Redesigning a minibinder for a barstar domain protein

The target is a barstar (barnase inhibitor) domain-containing protein from Fimbriiglobus ruber.

Target sequence: MTYLDADGQVQERFDWEMLRSGPVTLFRKPAVLAESVTWLERHDYTVAQADCENCRSEEEVLWAIGGALAFYRWPCPGLDGFNDDCRYIKVPTKGGFAVVLHRFDAVAVAFPEFARHVLDILARESWYNLLFGRRLICMVRSEDLWIQFGPVGGCEPRWNWREWSNADRV

Starting minibinder: DEFEELVETFDYYDEKNEDGDDDDEYDKIIMKILKAMFKFLAAEYDNTDDDEEKEFAAIRMSMILRMLKSLDEREEDDDDDDN

Computed backbone of the complex, before any changes:
Amino acid sequence: MTYLDADGQVQERFDWEMLRSGPVTLFRKPAVLAESVTWLERHDYTVAQADCENCRSEEEVLWAIGGALAFYRWPCPGLDGFNDDCRYIKVPTKGGFAVVLHRFDAVAVAFPEFARHVLDILARESWYNLLFGRRLICMVRSEDLWIQFGPVGGCEPRWNWREWSNADRV
Amino acid sequence: DEFEELVETFDYYDEKNEDGDDDDEYDKIIMKILKAMFKFLAAEYDNTDDDEEKEFAAIRMSMILRMLKSLDEREEDDDDDDN
């Protein structure tokens, strides 16, 4: 994005950069993701992170994500209950809320339809919040460069543009 | 307010669609609601002098256009409906 603020300085809005592309942004490199998380934390975002690498069932995935989101449902509610619970994510009006799903490619390999539905739920909640002017962002880290979910919330997830830096070409 | 009512109405019909009701009537209602919301955001864009407020309104309008495009592509076979 070009620039604009009251001081005439270039303004980097990592959150708007992601939201402009859609509700779900893909990351590969831990350092690229960490840069975005750091920016969000410095700009009044609540950041919830779930590591999905070792989840062995759909239930374990929902426990990991629900735990990160502070959902306290017992027993595990399934996708319908997860969908209902996501409506109650407390998205700050000043900054926003970011959901980070580490190694979600492992979930997509093991449970492909389930993985798409999880992202679709989060994507639709992102749109819902954006209609109210609140920022809810989903960030997915995948070691699989060829991962494809198809449209979620009406948009196909896209890689953060910083993933294509030429600095790693050797 | 009127915009908030539009968002709540959108939510109602969007939930009906999610429940597996493959009803083209709901898609058409949702498209009308989205167009109304777009008009409200366009007015907000036009009435503010703050460049950051304009940019955020533009992001929200852009997301609505994507939703409209997705819905329109699902209705494309029905756009030529005969009376």

All structures and binding outcomes here are computed predictions, not measurements.

Trial 1 makes the binder replacements Arg60Tyr and Met63Phe. Arg60 hydrogen-bonds to the backbone of target Leu130 and Leu131, while Met63 lies against target Trp127 and Leu130. Computed binding goes down sharply, and the model cannot place the binder reliably. Lost hydrogen bonds or crowding by rigid rings could be responsible. The starting design remains the running best.

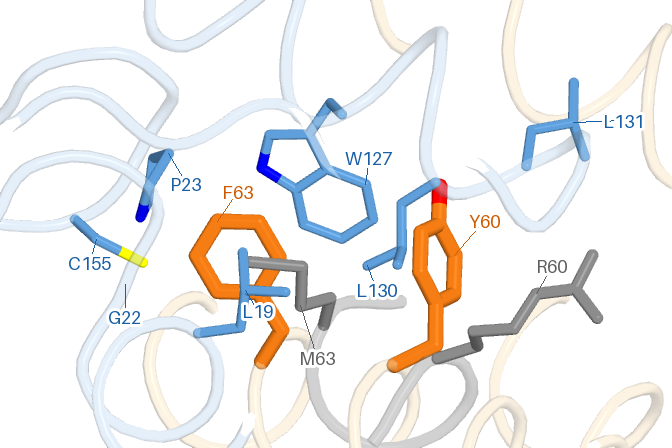
Arg60Tyr and Met63Phe near target Trp127, Leu130 and Leu131, with old side chains gray, new ones orange and target residues blue. These views use one predicted model apiece and draw its polar contacts as dashes; the description keeps to bonds found in a majority of the models.

Trial 2 tries Ile64Ser and Arg66Asn. Ile64 touches target Leu131, and Arg66 hydrogen-bonds to the backbone of target Arg20 and Ser21. Predicted binding is essentially unchanged, so neither is kept. Ser64 hydrogen-bonds to target Trp127 and Asn66 meets target Gly154 and Cys155, perhaps offsetting the losses.

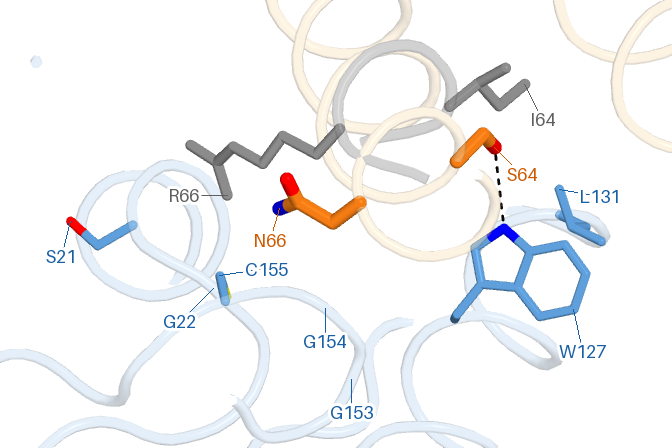
Ile64Ser and Arg66Asn with target Ser21, Trp127, Leu131 and Cys155.

Trial 3 makes Glu55Asp, shortening a side chain that touches target Trp16 and forms a salt bridge with target Arg20. The design is more likely to bind, by the model, and becomes the running best. Asp55 gives up the bridge but hydrogen-bonds to target Tyr3 and touches Met1 and Trp16 there. The shorter acid seems to suit this corner, where binder Glu52 now also reaches Tyr3.

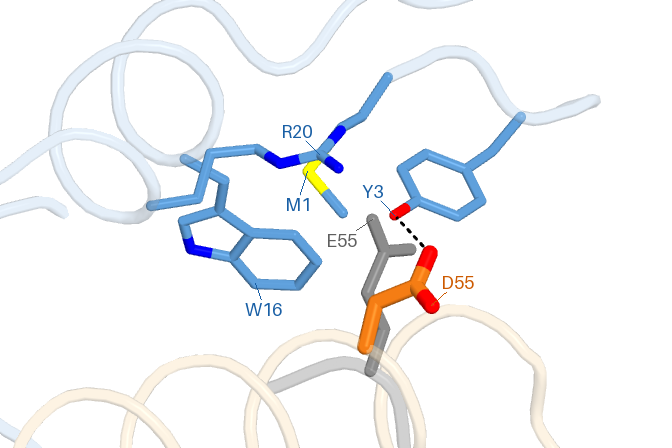
Glu55Asp with target Met1, Tyr3, Trp16 and Arg20.

Trial 4 pairs Glu15Arg with Ile59Val. Glu15 has no stable contact, whereas Ile59 nestles among target Met1, Trp16, Leu19 and Arg20. The pair is predicted to weaken binding greatly and is dropped. Arg15 brings positive charge near target Arg87, and the smaller Val59 misses target Met1. Either could contribute.

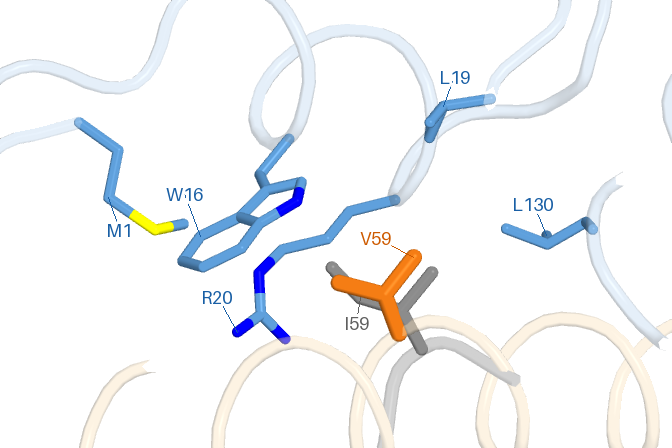
Ile59Val with target Met1, Trp16, Leu19 and Arg20.

In trial 5 the replacements are Val7Ala and Asp11Lys. Val7 touches target Phe132, and Asp11 forms a salt bridge with target Arg87 and a hydrogen bond with target Tyr128. Computed binding goes up, and both join the running best. Ala7 still meets Phe132 and Lys11 lies along Tyr128, while binder Glu8, Phe10 and Asp14 gain contacts with those rings. The first helix may settle in better, though neither replacement can be credited alone.

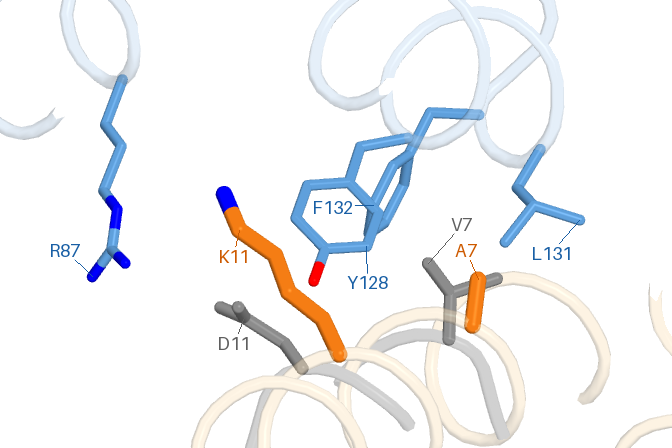
Val7Ala and Asp11Lys with target Arg87, Tyr128 and Phe132.

Trial 6 combines Glu8Asp and Phe10His. Glu8 rests against target Phe132, and Phe10 against target Tyr128 and Leu131. By the model, this version is less likely to bind, and it is discarded. Neither new residue holds a contact, and binder Asp14 loses Tyr128. A shorter acid and a more polar ring probably cover this hydrophobic surface less well.

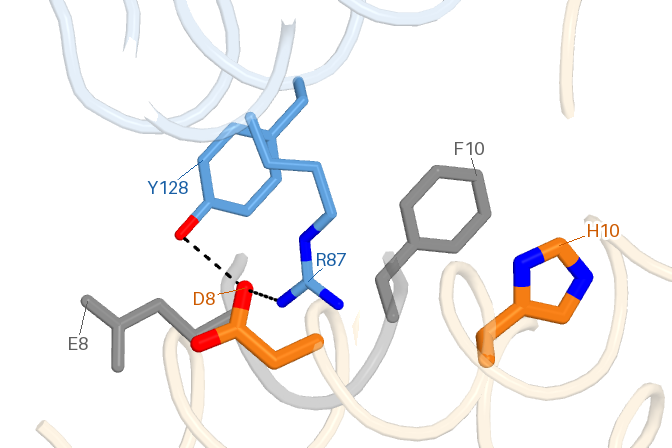
Glu8Asp and Phe10His near target Arg87 and Tyr128, with the old binder overlaid on the new pose.

Trial 7 tests Ile59Arg and Arg60Val. Ile59 sits against target Trp16, Leu19 and their neighbors, while Arg60 bonds to the target backbone at Leu130 and Leu131. Computed binding falls steeply, leaving no trustworthy placement, and the running best stands. Plausibly, Arg59 puts charge on a largely nonpolar patch beside target Arg20, and valine's side chain cannot supply the hydrogen bonds.

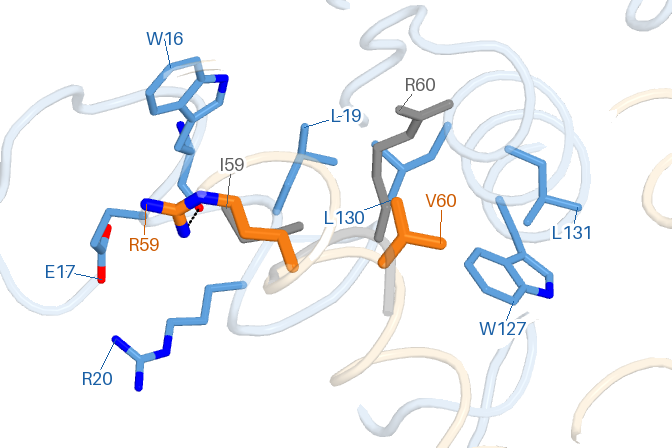
Ile59Arg and Arg60Val with target Trp16, Leu19, Arg20, Leu130 and Leu131.

Trial 8 introduces Phe3Arg and Asp14Leu. Phe3 only grazes target Leu131, and Asp14 hydrogen-bonds to target Tyr128. The result is far less likely to bind, by the model, and is set aside. Neither newcomer keeps hold of the target, and binder Glu8 loses target Phe132. Removing the hydrogen bond may loosen the helix, although Arg3 could share the blame.

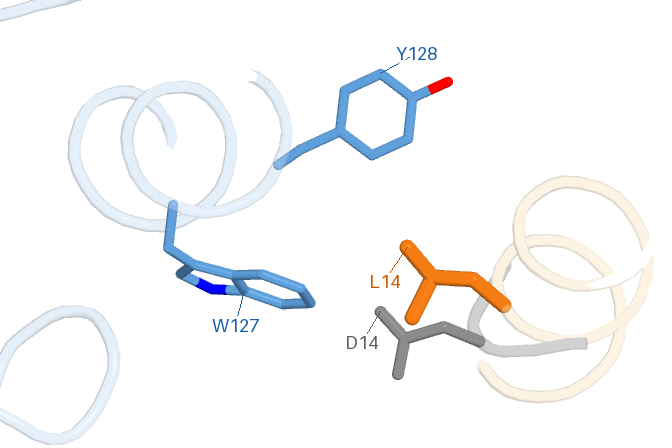
Asp14Leu with target Trp127 and Tyr128.

Trial 9 makes Glu15Arg and Ser62Asp. Glu15 now forms a salt bridge with target Arg87 and touches target Tyr128, while Ser62 has no lasting contact. The pair is predicted to strengthen binding and enters the running best. Arg15 remains near the like-charged Arg87 but bridges to target Glu125, and Asp62 finds no steady partner. That bridge, absent in trial 4, may help, though Asp62 could also act through overall charge.

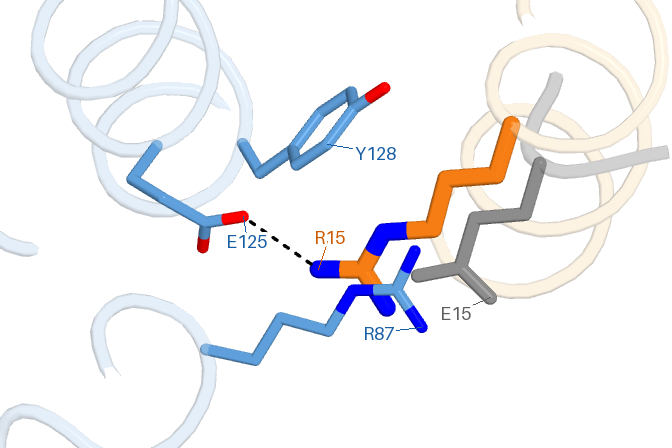
Glu15Arg with target Arg87, Glu125 and Tyr128.

Trial 10 takes Ile59Val alone, at the position touching target Met1, Trp16, Leu19 and Arg20. Computed binding goes down, so isoleucine stays. Valine again misses Met1, and binder Asp55 loses its hydrogen bond to target Tyr3. In these surroundings, isoleucine's extra carbon apparently helps fill the patch.

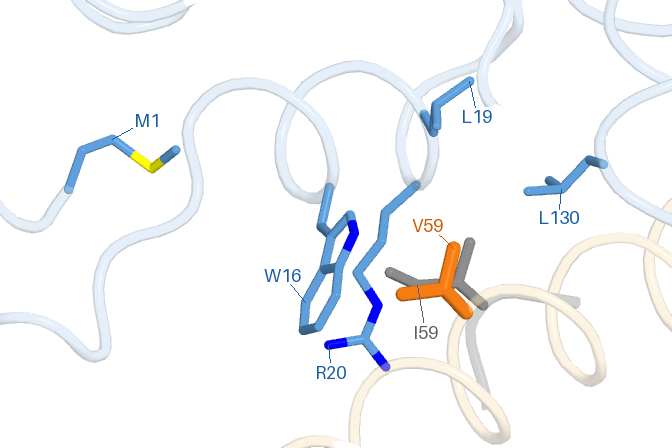
Ile59Val with target Met1, Trp16, Leu19 and Arg20.

Trial 11 couples Glu8Asp with Phe10Gln, replacing the residues that touch target Phe132 and target Tyr128 and Leu131, respectively. The model makes binding much less likely, and both are rejected. The binder shifts, neither new side chain keeps a contact, and binder Asp14 again leaves Tyr128. Glutamine probably substitutes poorly for a hydrophobic ring, but as in trial 6, Asp8 confounds the comparison.

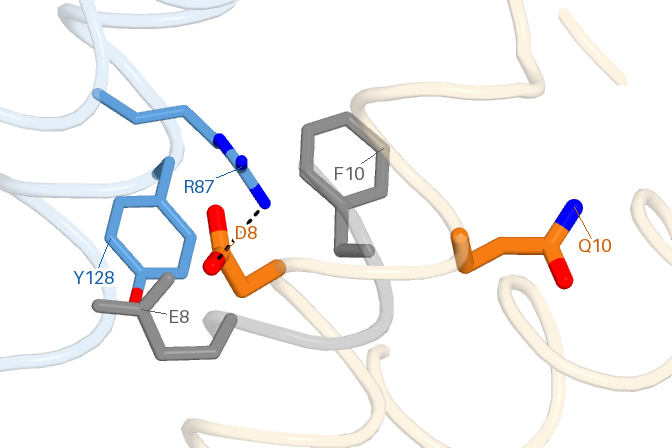
Glu8Asp and Phe10Gln near target Arg87 and Tyr128, with the old binder overlaid on the new pose.

Trial 12 makes Asp19Ala and Ala58Ser, at positions without steady target contacts. Computed binding hardly moves, and the running best is retained. Ser58 hydrogen-bonds to target Arg20 and binder Asp62 bridges to it, but binder Glu52 loses its bridge to target Arg13. These polar gains and losses may cancel.

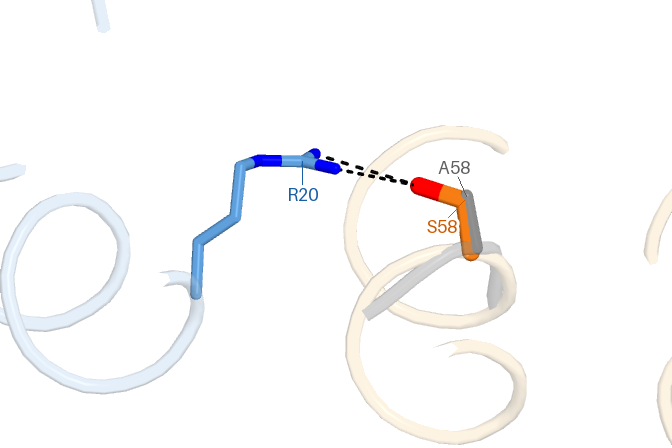
Ala58Ser with target Arg20.

Trial 13 is Glu18Met, at a residue that lies against target Arg124 and forms a salt bridge with it. The design is about as likely to bind, by the model, and is not adopted. Met18 still touches Arg124, suggesting that contact along the side chain can stand in for the charge pairing.

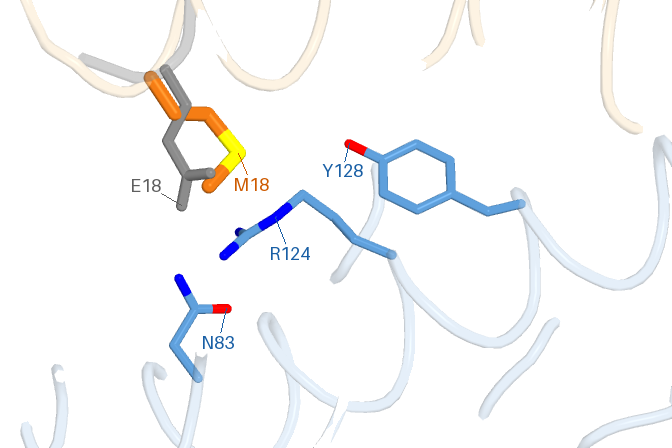
Glu18Met with target Asn83, Arg124 and Tyr128.

Trial 14 brings together Phe10His and Ile59Leu. Phe10 covers target Tyr128 and Leu131, and Ile59 meets target Met1, Trp16, Leu19 and Arg20. They are predicted to weaken binding and are not kept. His10 retains both partners this time, while Leu59 loses Met1. Histidine's polarity or leucine's different branching could explain the decline.

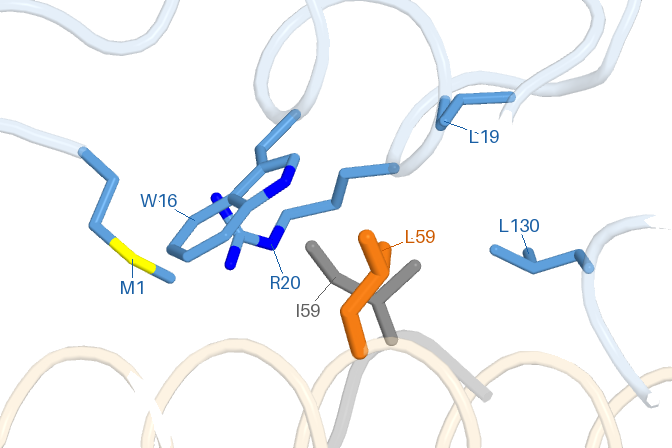
Ile59Leu with target Met1, Trp16, Leu19 and Arg20.

Trial 15 tries Ala7Gly and Glu52Leu. Ala7 touches target Phe132, while Glu52 touches target Tyr3 and Trp16 and bridges to target Arg13. Down goes computed binding, leaving the running best in place. Gly7 scarcely reaches Phe132, and Leu52 keeps its neighbors without the salt bridge. Either loss may matter, as may glycine's tendency to destabilize helices.

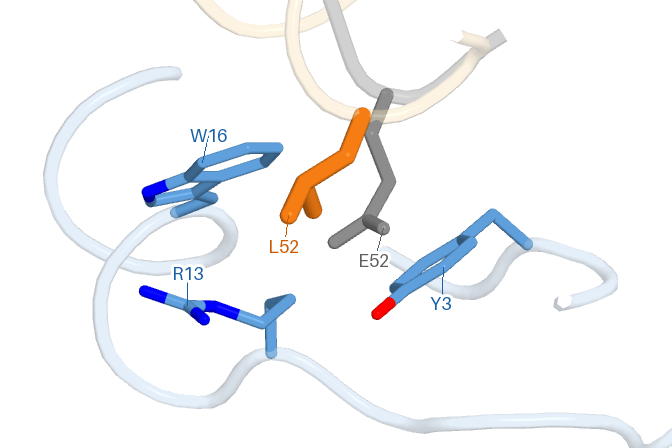
Glu52Leu with target Tyr3, Arg13 and Trp16.

Trial 16 makes only Ala7Lys, where alanine meets target Phe132. This is predicted to weaken binding, so alanine remains. Lys7 still touches the ring, but binder Glu8 loses it and binder Asp14 loses target Tyr128. The long, charged side chain probably nudges the helix out of place.

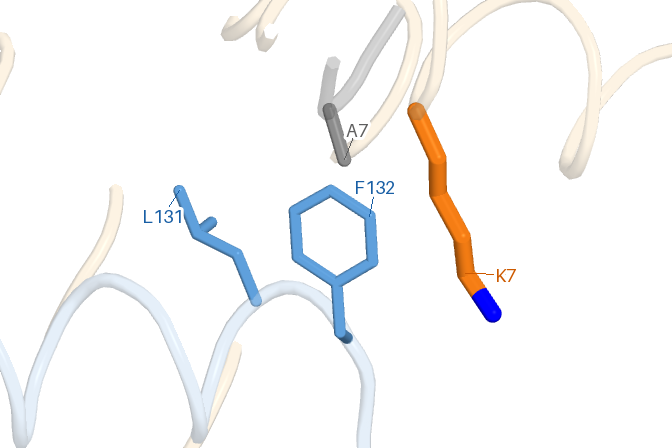
Ala7Lys with target Leu131 and Phe132.

Trial 17 combines Ile59Val and Met67Ile. Ile59 touches target Met1, Trp16, Leu19 and Arg20, and Met67 touches target Trp127. Predicted binding stays about level, and neither is carried forward. Ile67 keeps Trp127, while Val59 retains Met1 this time and adds target Leu130. Ile67 may allow a small adjustment that makes up for valine's size.

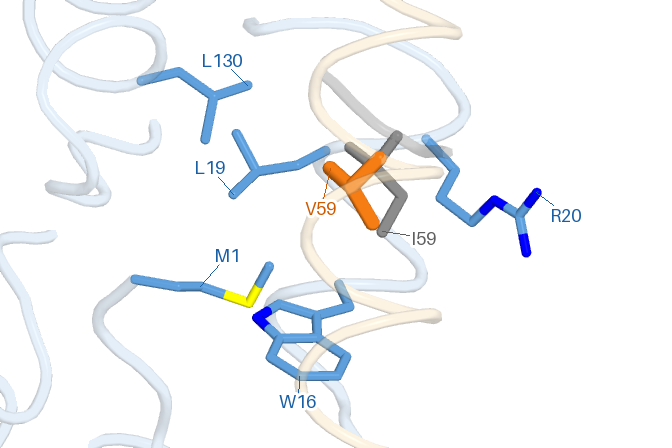
Ile59Val with target Met1, Trp16, Leu19, Arg20 and Leu130.

The best design overall comes from trial 9 and carries Val7Ala, Asp11Lys, Glu15Arg, Glu55Asp and Ser62Asp. By the model, it is far more likely to bind than the start, and its interface is confidently predicted.

Final minibinder: DEFEELAETFKYYDRKNEDGDDDDEYDKIIMKILKAMFKFLAAEYDNTDDDEEKDFAAIRMDMILRMLKSLDEREEDDDDDDN

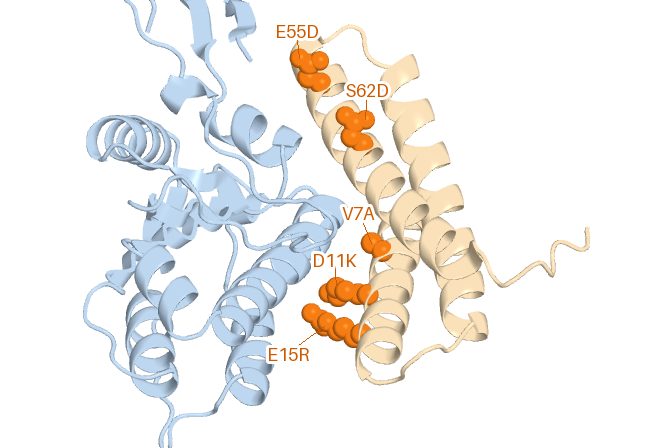
The final complex, with the target pale blue, the binder pale orange and side chains that differ from the start as orange spheres.

The predictions favor a binder that covers the target's nonpolar surface at Trp16 and Leu19 and at Trp127, Tyr128, Leu130, Leu131 and Phe132. On the binder's third helix, that means Phe56, Ile59 and Met63 for hydrophobic contact, Arg60 for backbone hydrogen bonds, and the short Asp55 for target Tyr3. On its first helix, they favor small Ala7, Glu8, aromatic Phe10 and Lys11 against the target's rings, with Asp14 hydrogen-bonding to target Tyr128 and Arg15 reaching target Glu125. Binder positions 18, 19, 58, 64, 66 and 67 appear more forgiving.

The predictions argue against lysine at binder position 7 and against valine at 59 on its own. With less certainty, since these were tested in pairs, they also disfavor glycine at 7, a shorter acid at 8, polar residues at 10, leucine at 14 or 52, arginine at 59, and giving up Arg60.